# Editing a minibinder against a macro domain-containing protein

The target was a macro domain-containing protein from unclassified Gammaproteobacteria.

Target sequence: MANLKIICGDITTLHVDGLVLPAHKHYSRSRGLSAQVFDIAGPKLITACSLLGKSHTSDTRLTAAPNLFAQYIIHTVTPLWSSGDFGGTSSLELLELCYKNSIQLALEQGIKSIAFPALGTGNNKTPHSIAAHIGLTTIFEHKDLFEKIIICLHSEFARSTWQDCYDTHIKNHDIAQAS

Starting binder sequence: MIEDIRDWDKNSSFYREILYLLTQMAKRTGIDADDSDYYLVIDIFRRSEEEGEKLSFKELLDVFRFVLIRKKRAQQ

This is the structural model for those sequences.
Amino acid sequence: MANLKIICGDITTLHVDGLVLPAHKHYSRSRGLSAQVFDIAGPKLITACSLLGKSHTSDTRLTAAPNLFAQYIIHTVTPLWSSGDFGGTSSLELLELCYKNSIQLALEQGIKSIAFPALGTGNNKTPHSIAAHIGLTTIFEHKDLFEKIIICLHSEFARSTWQDCYDTHIKNHDIAQAS
Amino acid sequence: MIEDIRDWDKNSSFYREILYLLTQMAKRTGIDADDSDYYLVIDIFRRSEEEGEKLSFKELLDVFRFVLIRKKRAQQ
């Protein structure tokens, strides 16, 4: 049922129901993809985000997506890469929760097609090799609940890294019919 | 045990040391790691170096621990 694709391109141009966006804890405009999305969406997004309330790492909120092809933006507060433990919860566990919480919120909203960037990379410093494993494992476990899933990387190097992770470690290994 | 990890013979003593450390971590968790778990983490280490994001041994062990703990959760 679900169609999972790993592409290189501009995620803001995708026609999907939900666009997942890495968020600052205040849901304000930050750097990278956040800056791009806020600049496209304009002041309506700023206003909507000002109403979202208190956030913590992995917290996830949904807004409309003004001036985007997506219907909704799913804002998830991504962790900074670190090897340490923060109160019993590692940055790796928090990144996994970003994917789980985004998927759960998307399903609750009736989203049938969803696009993910490489959460936790870039300014948050998680290497793509690590981020890919966490993201792909979590997304693959839920792929049949969506009509379409796109993972959109901003460079061909990142795309090939995520594709190799999927082909080598995910599509055959974690598909076990355990449920 | 470990299947074809590309470039195993390129610093073979170094990769044997990594494999030893991973084995000791697996013992500490009490979770039975299989060949695919080791291959995954070694592949992550190699690819992160290709990104210019060389992992410390502590970071590598933390990733392996996470992989094993998640594997155990999935079996419940």

All structures and binding outcomes described here were computed, not measured.

## Helices 3 and 4 of the binder

The first candidate combined D to E at position 43 with R to Y at position 73. In the starting design, the initial template, D43 on helix 3 lay against target H169 and hydrogen-bonded to it. R73 on helix 4 formed a salt bridge with target E96, close to target K100. Looking at the pair, the predicted binding verdict was strongly unfavorable. The binder could no longer be placed reliably, so there were no contacts to interpret, and neither edit could be blamed alone.

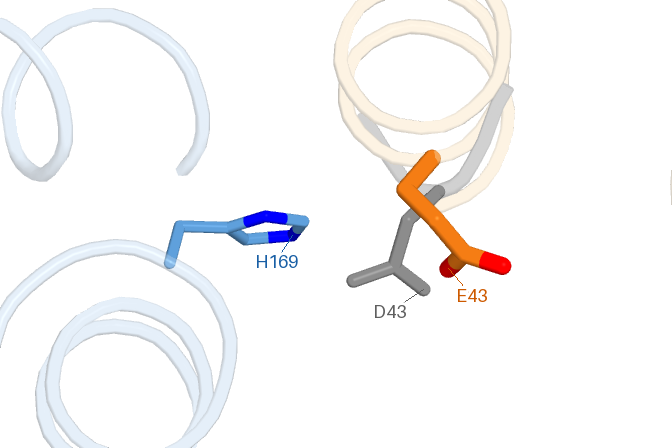
D to E at position 43 beside target H169, with the old side chain in gray, the new one in orange and target residues in blue. Only one of the repeated predictions is pictured each time, with dashes for its possible hydrogen bonds; the text counts only contacts that most of the models share.

Next came E to Q at position 59, on helix 4, where the glutamate rested against target W81 and S83. According to the structural model, this edit increased binding. Q59 kept the contact with W81 but not S83, and binder L55 and V63 now reached the tryptophan too. Removing a charge may have let this hydrophobic cluster settle around the ring. This candidate became the template.

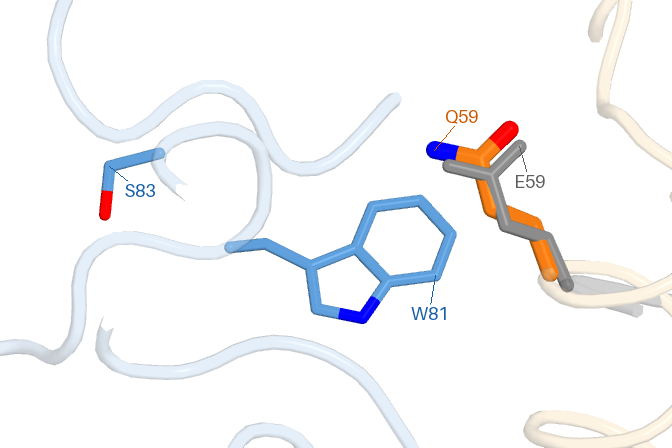
E to Q at position 59, with target W81 and S83.

L to F at position 40 replaced a helix 3 leucine that sat against target H133 and H169. Computationally, this binder bound far less favorably than the template. F40 still touched both histidines, but its neighbor Y39 lost target T168 and H169. The ring was probably too bulky for the site and nudged that part of the helix away.

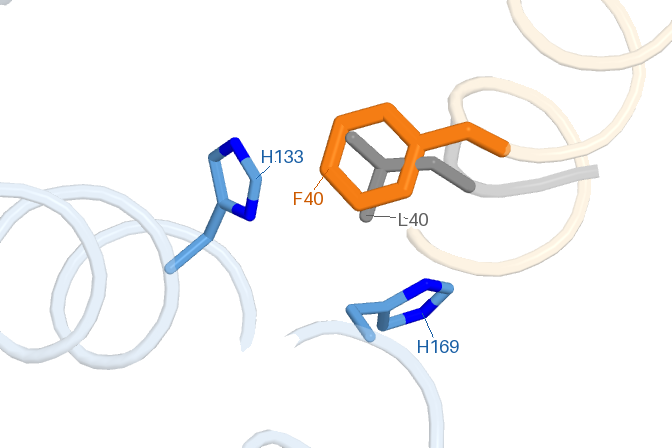
L to F at position 40, with target H133 and H169.

On helix 4, R to L at position 70 replaced an arginine that paired with target E96 and leaned on target T137. Looking at this edit, the computed verdict on binding was strongly unfavorable. L70 only grazed target E96 and H133, while binder Y39 lost target T168 and binder I44 no longer packed against target S129. Leucine presumably lacked both the reach and the charge that this polar patch called for.

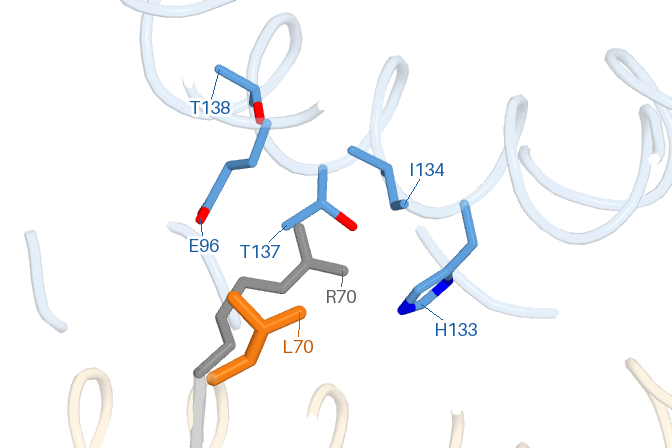
R to L at position 70, with target E96, H133, I134, T137 and T138.

D to I at position 43 put a branched hydrocarbon where the aspartate had hydrogen-bonded to target H169. According to the structural model, binding decreased sharply, and no dependable arrangement of the complex emerged. Isoleucine's side chain could not make that hydrogen bond, a plausible cause, although no contacts were available to confirm it.

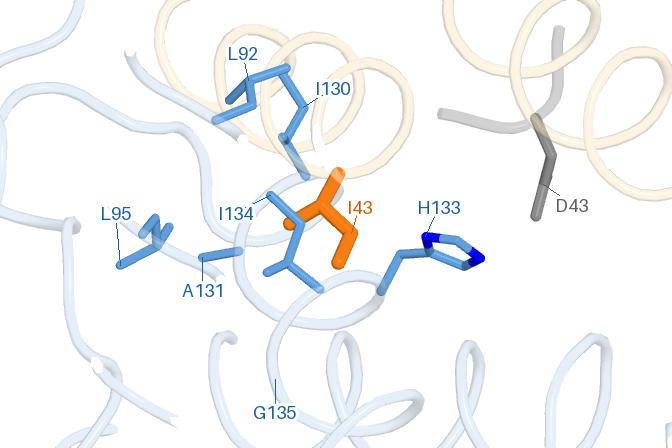
D to I at position 43, laid onto the template's pose, with target residues including L92, I130, H133 and I134.

Another candidate paired D to S at position 62 with R to I at position 70. In the template, D62 touched target G88 and made a backbone hydrogen bond with target T89, while R70 engaged target E96 and T137. Computationally, this binder bound much less favorably than the template. S62 merely brushed target L92, I70 scarcely reached E96, and binder Y39 and R65 lost target T168 and T89, respectively. The result echoed the leucine at position 70, suggesting that the missing salt bridge mattered, but the serine's share could not be separated.

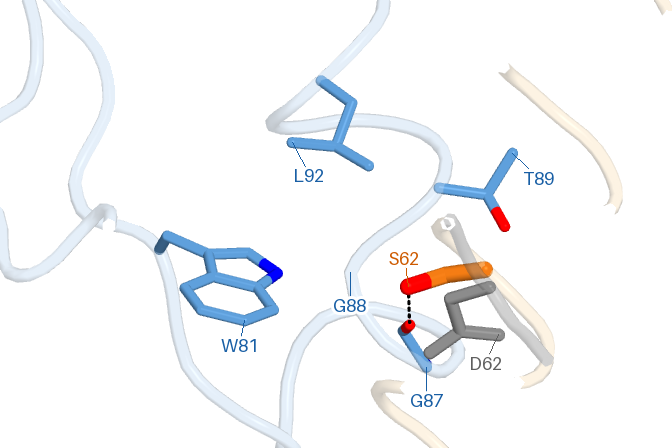
D to S at position 62, with target W81, G87, G88, T89 and L92.

I to E at position 44 came together with I to L at position 69. I44, on helix 3, lay against target S129 and I130, with a backbone hydrogen bond to the serine. I69, on helix 4, only skimmed target T89 and E93. Looking at these edits, the predicted verdict was strongly unfavorable, and the binder had no well-defined position on the target. Burying a carboxylate against I130 seemed the likelier cause, though neither edit was tested alone.

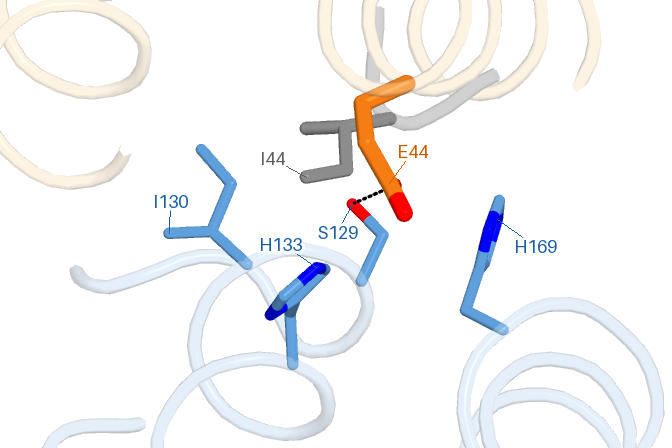
I to E at position 44, with target S129, I130, H133 and H169.

## Around target E96 and the binder's connecting loop

R to Q at position 73 neutralized the arginine that bridged to target E96 while sitting near the like charge of target K100. According to the structural model, the edit decreased binding. Q73 found no lasting partner. Binder R70 shifted its packing from target T137 to E96, and binder D62 lost its backbone hydrogen bond with target T89. The salt bridge was apparently worth more than any relief from repulsion by K100.

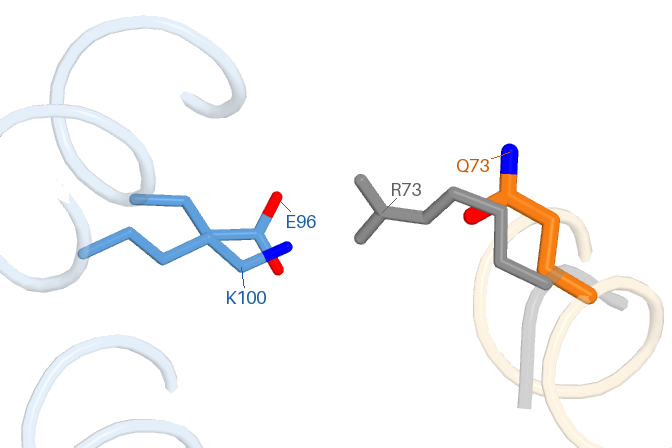
R to Q at position 73, with target E96 and K100.

The next candidate carried E to M at position 53 and F to Y at position 66. E53, in the loop between helices 3 and 4, touched target P127, and F66, on helix 4, nestled among target L92, E93, E96 and I134. Computationally, this binder bound more favorably than the template.

M53 reached target K125 as well as P127, and Y66 kept the ring's contacts while adding a hydrogen bond to E96. Binder S48 gained contact with P127, and binder R70 now packed against E96 and hydrogen-bonded to target T138. Binder E51 gave up its bond to the side chain of target S129. Methionine may have suited the nonpolar surfaces of the proline and lysine, and the tyrosine hydroxyl the nearby carboxylate, but the credit could not be divided. Both edits joined Q59 in the new template.

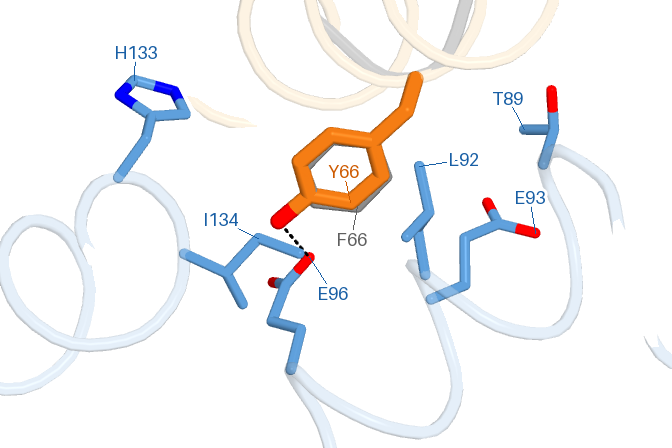
F to Y at position 66, with target T89, L92, E93, E96, H133 and I134.

R to A at position 73 cut back the arginine, still paired with target E96, to a methyl group. Looking at this edit, the modelled binding verdict was unfavorable. A73 made no persistent contact. Binder R70 also lost its hydrogen bond to target T138, and binder Y39 and R47 lost their packing against target T168 and D164, respectively. As with glutamine, the likely cost was the loss of a long, positive side chain facing E96.

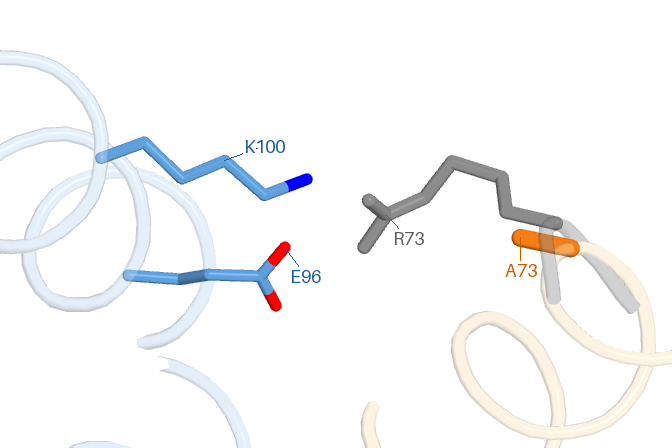
R to A at position 73, with target E96 and K100.

## Helix 3 and the target's P127 loop

L to V at position 40 was combined with E to A at position 51. L40 touched target H133 and H169. E51, at the end of helix 3, lay against target P127, H128 and F157 and hydrogen-bonded to the backbone of target H128 and S129. According to the structural model, the pair decreased binding. V40 kept both histidines, whereas A51 kept only F157, and binder S48 and M53 lost target P127 and K125, respectively. The contacts pointed toward position 51, though this candidate alone could not establish that.

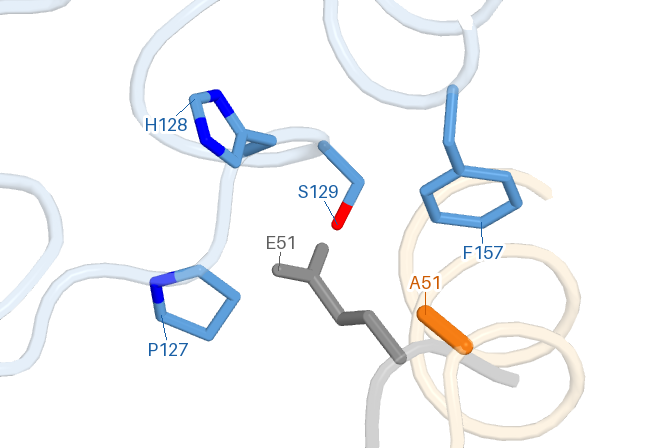
E to A at position 51, with target P127, H128, S129 and F157.

L to V at position 40 was then made alone, shortening the side chain against target H133 and H169. Computationally, this binder bound comparably to the template, which kept its leucine. V40 retained both contacts. The site thus seemed to accept a smaller aliphatic residue much more readily than the larger phenylalanine.

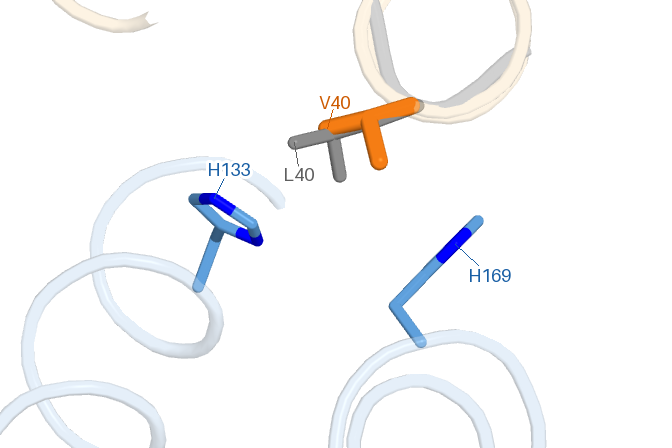
L to V at position 40, with target H133 and H169.

R to G at position 47 removed a side chain that lay along target D164 and formed a salt bridge with it. Looking at this edit, the predicted verdict was strongly unfavorable. G47 made only glancing contact with target S129, binder S48 exchanged its hydrogen bond to that serine for a backbone one, and binder Y39 lost target T168 and H169. Losing the ion pair probably mattered, and glycine may also have loosened the helix.

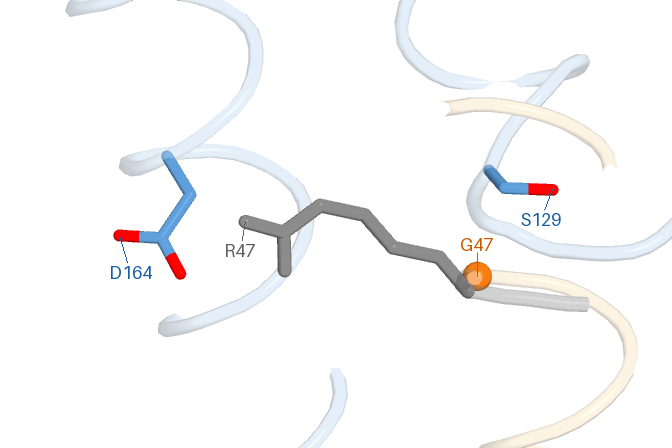
R to G at position 47, with target S129 and D164.

E to P at position 51 replaced the glutamate that held the backbone of target H128 and S129. According to the structural model, binding decreased. P51 touched only target F157. Binder E50 picked up a hydrogen bond to the H128 backbone, but binder Y39 and R47 lost packing against target T168 and D164, and binder S48 lost its bond to S129. The neighboring glutamate was apparently an incomplete substitute, and proline may have distorted the helix end.

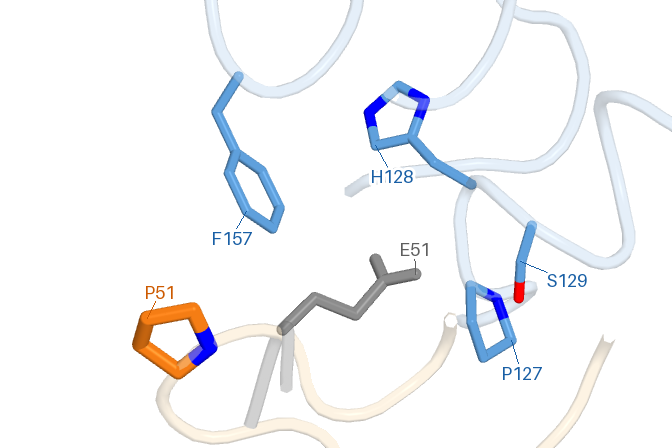
E to P at position 51, with target P127, H128, S129 and F157.

E to A at position 51 was also made alone, trimming the same glutamate where it met the target's P127 loop and F157. Computationally, this binder bound less favorably than the template. A51 retained only F157, and binder M53 lost target K125. Because alanine is comfortable in helices, the simplest explanation for both it and proline was the loss of the glutamate's hydrogen bonds and packing. This edit was also enough to account for the earlier pairing with valine.

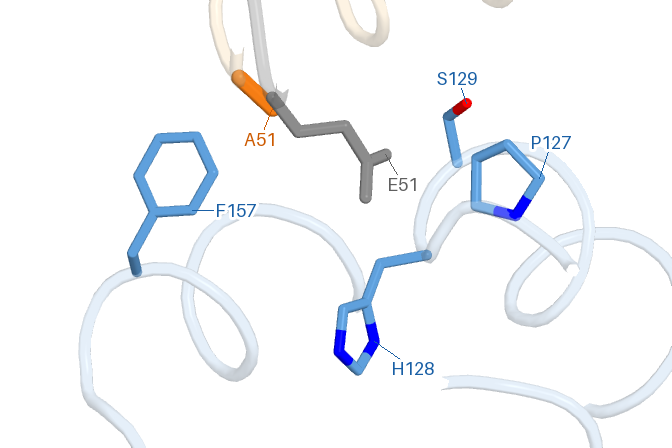
E to A at position 51 on its own, with target P127, H128, S129 and F157.

## The interface as a whole

The best design carried E to M at position 53, E to Q at position 59 and F to Y at position 66. It was predicted to bind better than the starting design, with a confidently modelled interface.

Final binder sequence: MIEDIRDWDKNSSFYREILYLLTQMAKRTGIDADDSDYYLVIDIFRRSEEEGMKLSFKQLLDVFRYVLIRKKRAQQ

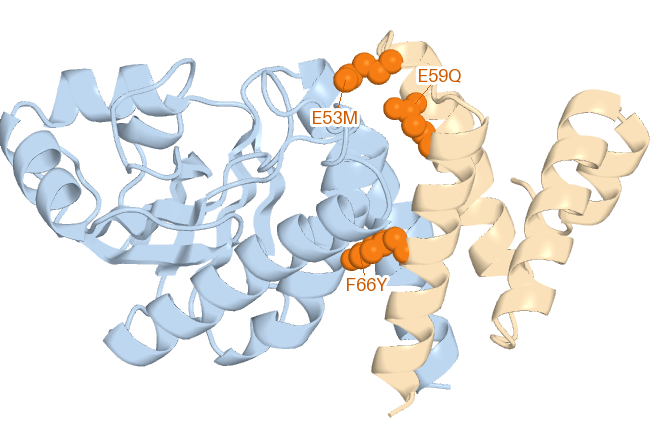
The final complex, with the target in pale blue, the binder in pale orange and side chains that differ from the start as orange spheres.

Along binder helix 3, the predictions favored specific polar partners: aspartate at 43 for target H169, arginine at 47 for target D164, and glutamate at 51 for the backbone of target H128 and S129. Position 40 needed a modest aliphatic side chain, either leucine or valine. Isoleucine at 44 appeared well suited to target I130, though it was only ever changed alongside another edit.

On helix 4, they favored arginines at 70 and 73 facing target E96, and neutral glutamine at 59, with binder L55 and V63 gathered around target W81. Tyrosine at 66 and methionine at loop position 53 were favored as a pair. The predictions argued against a bulky ring at 40, a negative charge at 59 and probably at 44, and replacing the charged side chains at 43, 47, 51, 70 or 73 with uncharged ones.